Substitutions in a minibinder against a cell wall glycosyltransferase

Target, a glycosyltransferase involved in cell wall biosynthesis: MRIGLLASMGHMIDSFFTGFITSWESAGHTVSVAAGTPVDDGRSVEIDGLTRRPGPGILRAGQGLRRWVDEQRLDVVVTNSATASSIVRMSRVSAPVVYFCHGLHWNSGRHADERLWQFVEAALLSRTAGVITINADDLAWFAARLDDRRVLNLPAGVGLDLAAYPPSPVPSRRALSVQELRLLWVGEFSPRKRPGLALDLALRLRDAGIPFTLRMLGQGDLLTSTRARIRDLSLESQVEAPGRGDAAAELASSHSLIHTATWEGLPRVMLESLAVGRRAYAFDVKGVRDIPHAVLSPDADTTALADRIAADWVSGALLQPPGFDRETLDVSHSAERIRRFLEDVVVGPQFITARGDRARQSPPGLTSESQNGTP

Starting minibinder, 71 residues: MDDDELFYLEFKKIMLEGMREFGASEEQEERFEKFLTKNAKNPDEVLVSFFEKYENFYGELDEFFDYFFDR

Co-folded model of the target and the binder:
Amino acid sequence: MRIGLLASMGHMIDSFFTGFITSWESAGHTVSVAAGTPVDDGRSVEIDGLTRRPGPGILRAGQGLRRWVDEQRLDVVVTNSATASSIVRMSRVSAPVVYFCHGLHWNSGRHADERLWQFVEAALLSRTAGVITINADDLAWFAARLDDRRVLNLPAGVGLDLAAYPPSPVPSRRALSVQELRLLWVGEFSPRKRPGLALDLALRLRDAGIPFTLRMLGQGDLLTSTRARIRDLSLESQVEAPGRGDAAAELASSHSLIHTATWEGLPRVMLESLAVGRRAYAFDVKGVRDIPHAVLSPDADTTALADRIAADWVSGALLQPPGFDRETLDVSHSAERIRRFLEDVVVGPQFITARGDRARQSPPGLTSESQNGTP
Amino acid sequence: MDDDELFYLEFKKIMLEGMREFGASEEQEERFEKFLTKNAKNPDEVLVSFFEKYENFYGELDEFFDYFFDR
Repeated sequence: MRIGLLASMGHMIDSFFTGFITSWESAGHTVSVAAGTPVDDGRSVEIDGLTRRPGPGILRAGQGLRRWVDEQRLDVVVTNSATASSIVRMSRVSAPVVYFCHGLHWNSGRHADERLWQFVEAALLSRTAGVITINADDLAWFAARLDDRRVLNLPAGVGLDLAAYPPSPVPSRRALSVQELRLLWVGEFSPRKRPGLALDLALRLRDAGIPFTLRMLGQGDLLTSTRARIRDLSLESQVEAPGRGDAAAELASSHSLIHTATWEGLPRVMLESLAVGRRAYAFDVKGVRDIPHAVLSPDADTTALADRIAADWVSGALLQPPGFDRETLDVSHSAERIRRFLEDVVVGPQFITARGDRARQSPPGLTSESQNGTP
Repeated sequence: MDDDELFYLEFKKIMLEGMREFGASEEQEERFEKFLTKNAKNPDEVLVSFFEKYENFYGELDEFFDYFFDR
């Protein structure tokens, strides 16, 4: 296949999708890359007017995207941002368009303002050959509106470089003067990640008489106030917020990860925890509930979360690594699943031409032609 | 028809189809279609305004259309 890979910004390709390019080219496919800014490898077609925020260049971006698809003779286009995907789907390109949805920021399905954004995505589905999702809540939204064969869910999302997260034995509870539970929190110090709930959990463990440490890795606007709260709560002997760190090394030296976010697309740190062989304790919220073997408590219920951690520590269940095939987290595994999905999209009877060419079509009533946006 | 005109026609078609799916009234569809037809000579301005509101606007479907038409 001749595969088009599109993002709004070239650094997204460099940061997340190089592994897909390598895997698909090794399988004998041709990959053409397009973005609004250059990628490091210099192979990209720059799309004039394609920006992170919509601007007066939208029509030029649409023209550039049609030209790119036609000149490269692309068999399929994979789009990696809501804006870039919307522009391509409106541009009447001759190739099937796949939307790689990295998380619907508005999709809780319950708020009136979220319903406004559902309008635009639903309208674009008639121009969408396939969707790739990374969580069950977004999967459910698309699967209610598309044929099951047009939706792929990736439990590992983009995937991990597993070489960066080597597996290691869980730290021993060997007989020293104090057996200490070692907890890790990794994330941006922001309202969405709720670092304050990690401190509430720490207070509950202290009150339960559990010897523990908690390391909180990251940066963000709430870092200074979190450090102040550690002091105000007299937690300095148990809790440290050192700033940025080596998440792989910190996971390896910890018994468990704790995760306190309000929602996620798919939390990469929890996948990294699985790769190292550590249990994760978290809230039952969007994106977080999708992580295999995650020990879930009701949202924001730090008492339930702390009680579960304490019980699993005392019983020794917390020391047992999750029985999970870490090879399924590798970027190559996600890349192969996408490659097979793209093959099915390309050979599907619903994509023959943009207009009027029916010479090779399925008989009437055997296809989902109404969703392919033919005039 | 040039590429700019095709893009604008596709935008109009997609938006009207979405309005029907989300239960917009025939009156709301007619108002939106008339707005797009009246402003077809300025497609850049219409598209920029829509996508800016898309990125920044929160509210009900009716609130979105009132915001769009009143501005």

The target site combines hydrophobic surfaces around Leu59, Met90 and the helix from Leu116 to Leu124 with the basic residues Arg66, Arg92 and Arg127. The binder meets it with helices 1, 3 and 4. All structures and binding outcomes here are computed estimates, untested by experiment. Each trial alters binder residues in the current lead, initially the starting design, and their contact partners are always target residues.

1. Asp4Asn and Phe11Glu alter helix 1, where Asp4 touches target Leu59 and hydrogen-bonds to Gln63, and Phe11 rests on Met90. The modelled interface deteriorates, and the pair is dropped. The variant cannot be placed reliably, plausibly because a carboxylate is a poor partner for methionine, though neither substitution is tested alone.

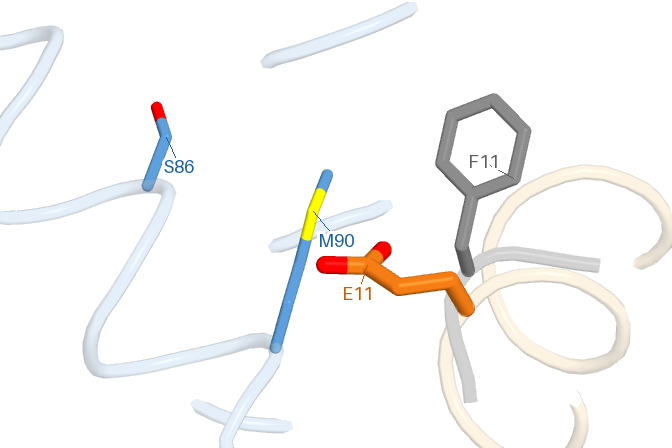
Phe11Glu is overlaid on the earlier pose near target Ser86 and Met90, with the old side chain gray, the new one orange and target residues blue. In every panel, a dashed line is a polar contact in that particular model; the description keeps to bonds found in a majority of the models.

2. Phe7Ile replaces a ring lying against target Ile58, Leu59, Met90 and Ser91, while Asp44Asn neutralizes a helix 3 residue beside Leu59. The variant outperforms the start in silico and becomes the current lead. Ile7 trades Ile58 for Gly62, and Asn44 adds packing and a backbone hydrogen bond at target Pro56. A better fit here may outweigh the lost salt bridge between binder Glu10 and target Arg92.

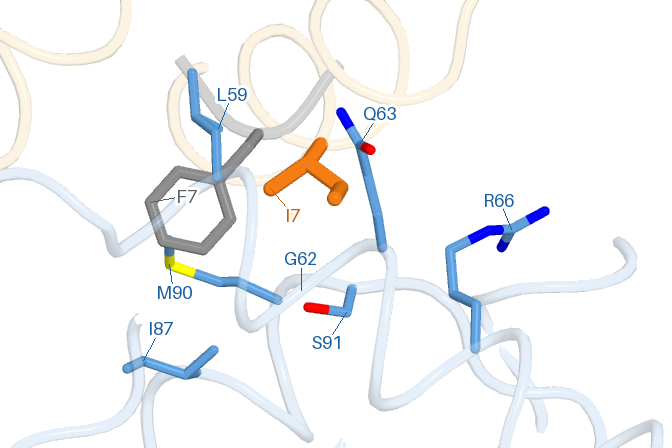
Phe7Ile is shown with target Leu59, Gly62, Met90 and Ser91.

3. Ile7Trp, Glu10Tyr, Phe51Met and Tyr58His come together. The first three original residues all touch target Met90, Glu10 also pairs with Arg127, and Tyr58 meets Trp117. The set is predicted to be strongly deleterious and is discarded. No dependable binding mode emerges; crowding by tryptophan and removal of the salt bridge are possible causes.

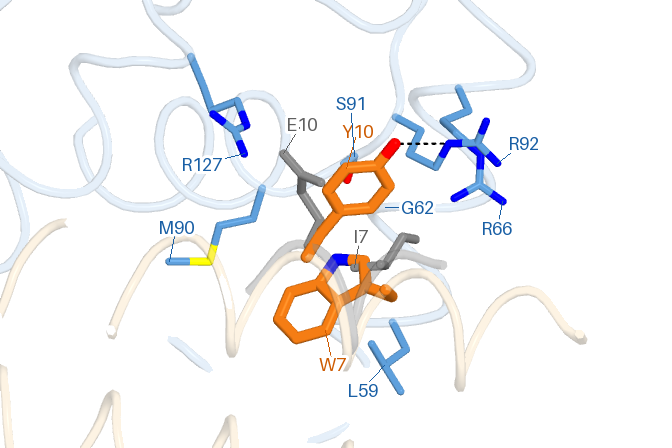
Glu10Tyr and Ile7Trp appear with target Leu59, Met90, Arg92 and Arg127.

4. Leu6Phe enlarges a residue touching target Arg92, and Glu10Gln removes the charge paired with Arg127. This variant underperforms in silico and is set aside. Its placement is too uncertain to assign contacts, but a neutral amide may suit the neighboring arginines less well than an acid.

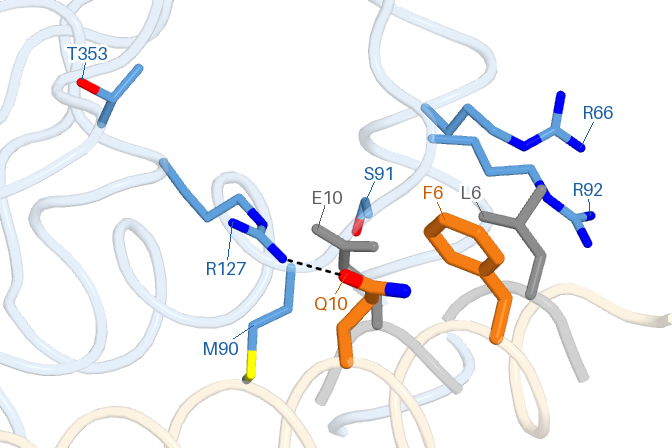
Glu10Gln and Leu6Phe are drawn with target Arg66, Met90, Arg92 and Arg127.

5. Asp4Asn and Pro43Phe change two neighbors of target Leu59, while Phe22Asp and Phe57Val remove rings from Phe119 and Leu116, respectively. The modelled interface deteriorates, so the current lead stands. The binder adopts a different pose, in which Asp22 and Val57 have no stable partners and Asn4 lacks the hydrogen bond to target Gln63. Losing two aromatic contacts along one hydrophobic helix may explain the move.

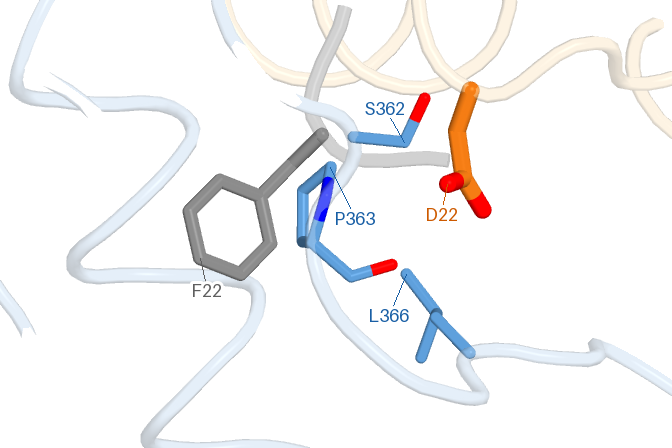
Phe22Asp is shown in an overlay on the variant's pose, with target Ser362, Pro363 and Leu366.

6. Asp4Asn returns with Glu17Asp and Pro43Lys. Asp4 and Pro43 touch target Leu59, and Glu17 forms a salt bridge with Arg127. The combination is predicted to be beneficial and is carried forward. Asn4 keeps the hydrogen bond to target Gln63, and binder Asp3 gains packing against Arg66, but Asp17 loses its bridge and Lys43 only grazes Leu59. These contacts do not readily explain the gain.

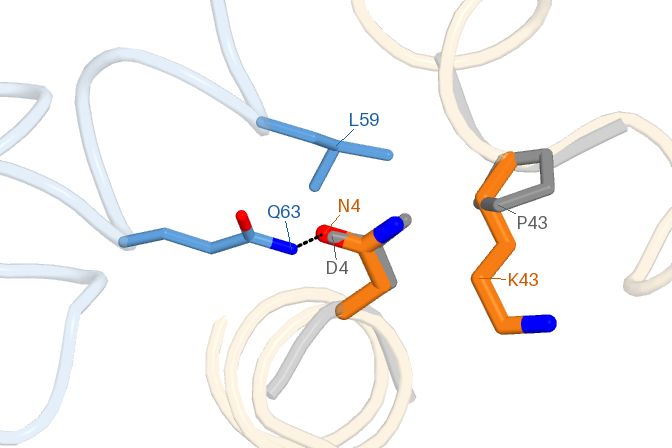
Asp4Asn and Pro43Lys appear beside target Leu59 and Gln63.

7. Met15Phe, Asn44Glu, Tyr54Val and Glu55Asp span the interface. Met15 touches target Phe119, Asn44 bonds to the Pro56 backbone, Tyr54 covers Leu116, Trp117 and Val120, and Glu55 meets Pro54. The modelled interface improves, and all four are kept. Phe15 reaches target Phe119, Val120, Ala123 and Leu124, while Val54 retains the tyrosine's partners. Glu44 hydrogen-bonds to the Gly57 backbone, and Asp55 forms a salt bridge with Arg53. Broader hydrophobic burial and the new charge pair may both contribute.

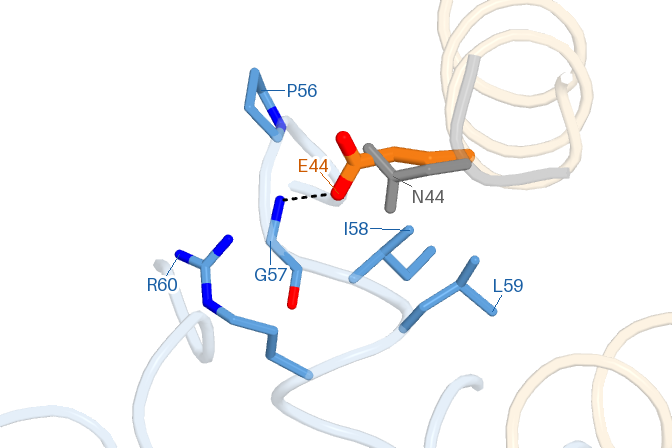
Asn44Glu is shown with target Pro56, Gly57 and Leu59.

8. Ile14Leu, Phe15Leu and Phe57Asp alter three nonpolar contacts. Ile14 sits among target Met90, Ala123, Leu124 and Arg127, Phe15 lies along the same helix as Ala123, and Phe57 touches Leu116. The variant underperforms severely in silico and is rejected. It has no reliable docking geometry. Leucine may fit these surfaces poorly, or aspartate may be unwelcome beside target Leu116.

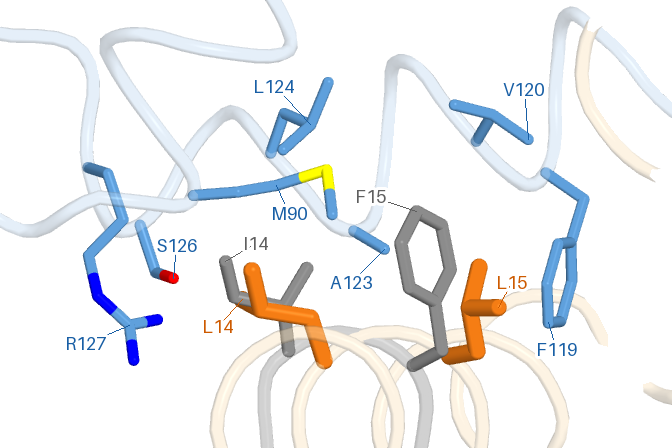
Ile14Leu and Phe15Leu are drawn with target Met90, Phe119, Ala123 and Leu124.

9. Ile14Val shortens the side chain between target Met90 and Ala123, and Val54Met lengthens the one on Leu116, Trp117 and Val120. The modelled interface deteriorates sharply, and neither is kept. Met54 holds the same partners, but the pose shifts, Val14 loses target Met90, and binder Phe15 loses Leu124. Isoleucine's extra carbon may help seat helix 1, although Met54 could also drive the shift.

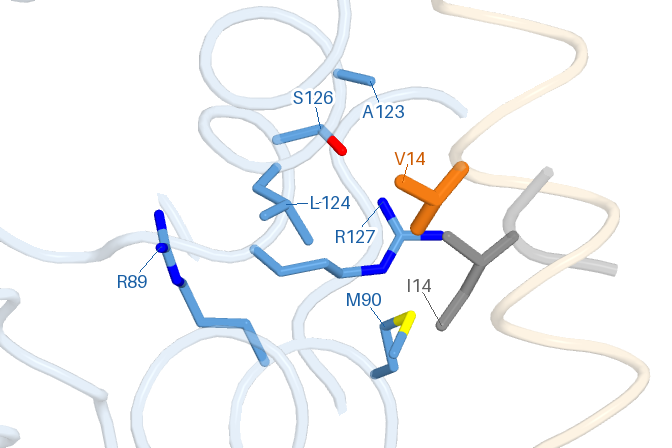
Ile14Val appears with target Met90, Ala123, Leu124 and Arg127.

10. Asp3Glu, Leu6Tyr and Glu60Asp change the rim. Asp3 pairs with target Arg66, Leu6 lies against Arg66 and Arg92, and Glu60 brushes Ala112. The set is predicted to be deleterious, leaving the current lead in place. Glu3 keeps the salt bridge and Tyr6 hydrogen-bonds to target Arg92, but both lose packing against Arg66. Binder Ile7, Glu10 and Phe51 also lose contacts, suggesting that the new bond cannot repay a looser fit.

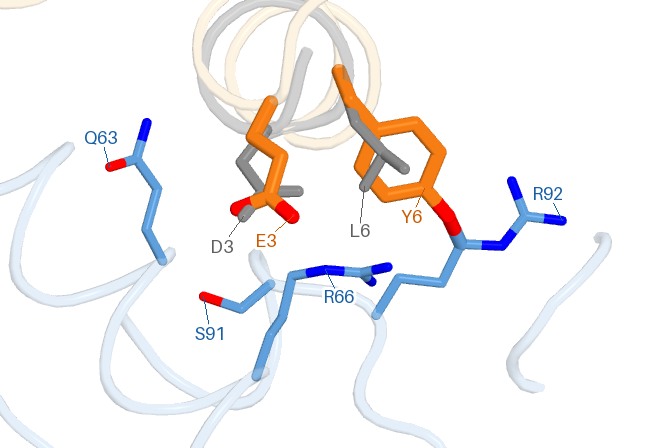
Leu6Tyr and Asp3Glu are shown with target Gln63, Arg66 and Arg92.

11. Ile14Met changes the branched residue between target Met90 and Ala123, while Gly59His adds a side chain where a binder loop skims Ala112 and Asp113. The pair underperforms by a wide margin in silico and is dropped. No trustworthy pose results. Flexible methionine may fit less well than isoleucine, or the loop may need glycine's backbone freedom.

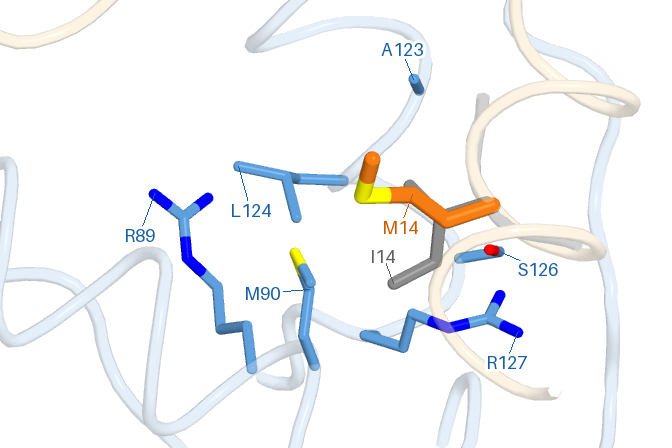
Ile14Met is drawn with target Met90, Ala123, Leu124 and Arg127.

12. Tyr58Lys and Glu60Ser alter that same loop, where Tyr58 rests on target Asp113 and Glu60 lightly touches Ala112. The modelled interface improves, making this the current lead. Lys58 only grazes Asp113, and Ser60 has no persistent partner, so direct contacts do not explain the result. A less negative loop may be better tolerated near the target's aspartate.

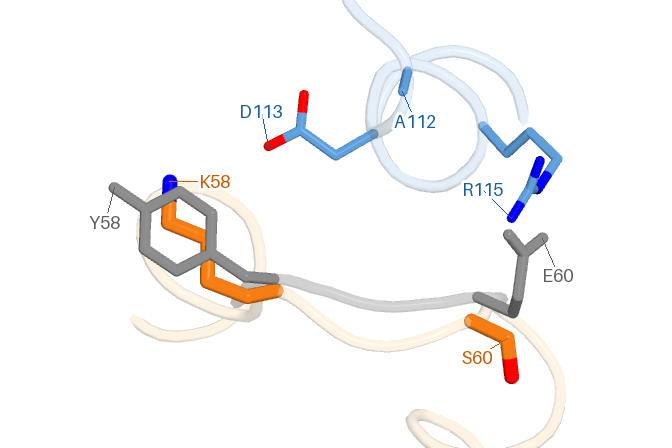
Tyr58Lys and Glu60Ser appear with target Ala112, Asp113 and Arg115.

13. Leu6Ile, Leu47Ile and Phe64Met exchange hydrophobic residues. Leu6 touches target Arg66 and Arg92, Leu47 meets Ile58, and Phe64 meets Leu116. The set is predicted to be deleterious and is not retained. Ile47 adds target Leu59 and Met64 adds Phe119, but binder Leu61 loses both Leu116 and Phe119. Disturbed helix 4 packing may cost more than the additions supply.

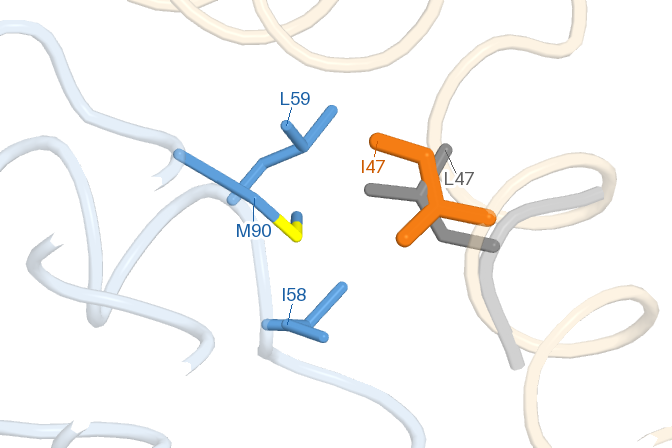
Leu47Ile is shown with target Ile58, Leu59 and Met90.

14. Asp3Pro and Glu10Arg replace the acids paired with target Arg66 and Arg127, respectively. The variant underperforms in silico and is discarded. Both salt bridges disappear. Arg10 hydrogen-bonds to the backbone of target Arg89 but lies close to Arg92 and Arg127, so repulsion probably adds to the cost.

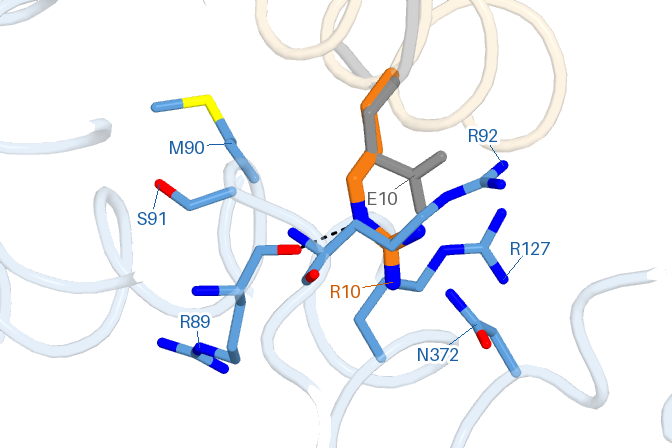
Glu10Arg appears with target Arg89, Met90, Arg92 and Arg127.

15. Leu6Ile and Leu47Ile recur, now with Glu21Asp. Leu6 touches target Arg66 and Arg92, Leu47 meets Ile58, and Glu21 has no lasting partner. The combination is predicted to be about neutral, and the current lead is unchanged. Both isoleucines keep the leucines' partners. Comparison with trial 13 points to Phe64Met as the likely liability there, provided Glu21Asp has little effect.

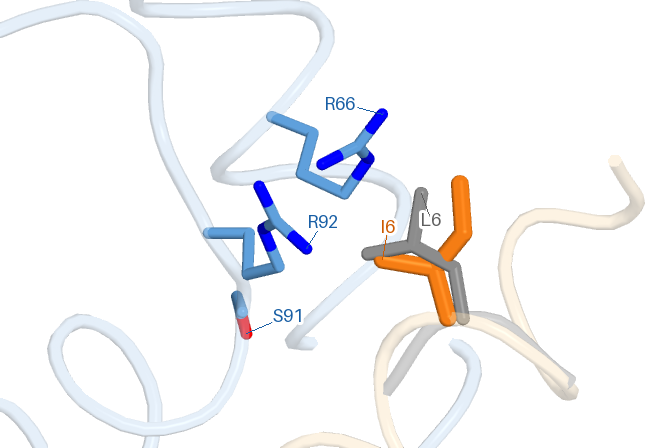
Leu6Ile is drawn with target Arg66, Ser91 and Arg92.

16. Gly18Ile and Val54Phe both add bulk. Gly18 just reaches target Phe119 and Ala123, while Val54 contacts Leu116, Trp117 and Val120. The modelled interface deteriorates greatly, and the pair is rejected. Ile18 now meets target Phe119, Val120 and Ala123, but binder Ile14 loses Ala123 and Phe15 loses Phe119. Since Phe54 keeps its partners and tyrosine fits there in earlier leads, crowding at position 18 is the likelier cause.

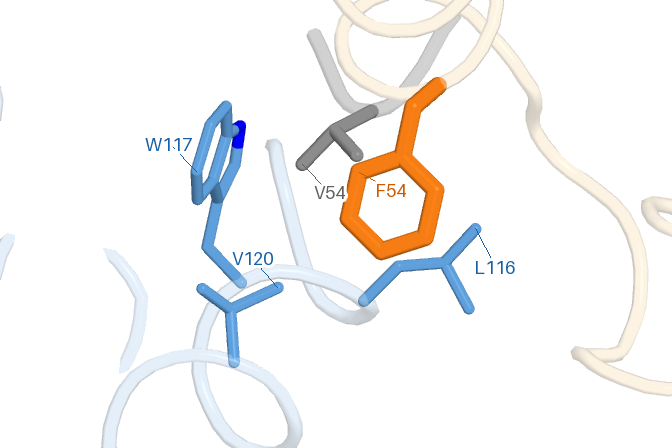
Val54Phe is shown with target Leu116, Trp117 and Val120.

The best design comes from trial 12 and also carries the changes accumulated in trials 2, 6 and 7. It far outperforms the start in silico, with a confidently predicted interface.

Final sequence: MDDNELIYLEFKKIFLDGMREFGASEEQEERFEKFLTKNAKNKEEVLVSFFEKVDNFKGSLDEFFDYFFDR

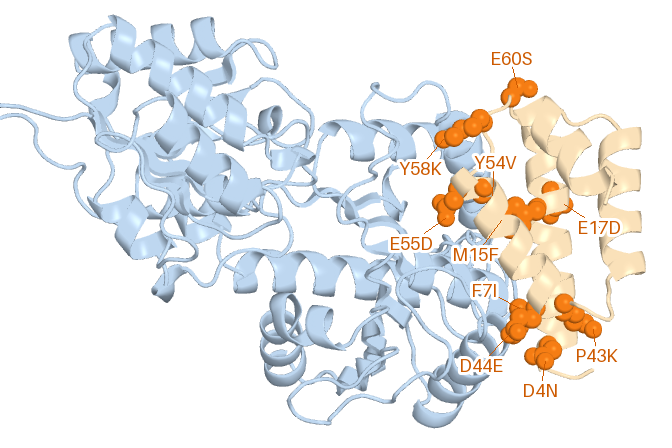
The final complex shows the target in pale blue and the binder in pale orange, with side chains that differ from the start as orange spheres.

The predictions favor a hydrophobic binder face with closely matched shapes, although grouped substitutions leave individual preferences tentative. On helix 1, this means compact Ile7 near target Leu59, aromatic Phe11 on Met90, branched Ile14 between Met90 and Ala123, and Phe15 and Phe22 against Phe119. Binder Phe51 covers target Pro54, Ile58 and Met90, while binder Val54, Phe57, Leu61 and Phe64 surround Leu116.

At the rim, the models favor acids at binder positions 3 and 10 facing target Arg66 and Arg127, a hydrogen-bonding residue at 4 for Gln63, and a polar residue at 44 that reaches the backbone around Gly57. They disfavor combinations that reshape Ile14, add bulk at Gly18, remove the negative charge at position 10, or replace interface phenylalanines with acids. Added contacts are not expected to help when they displace the packing already in place.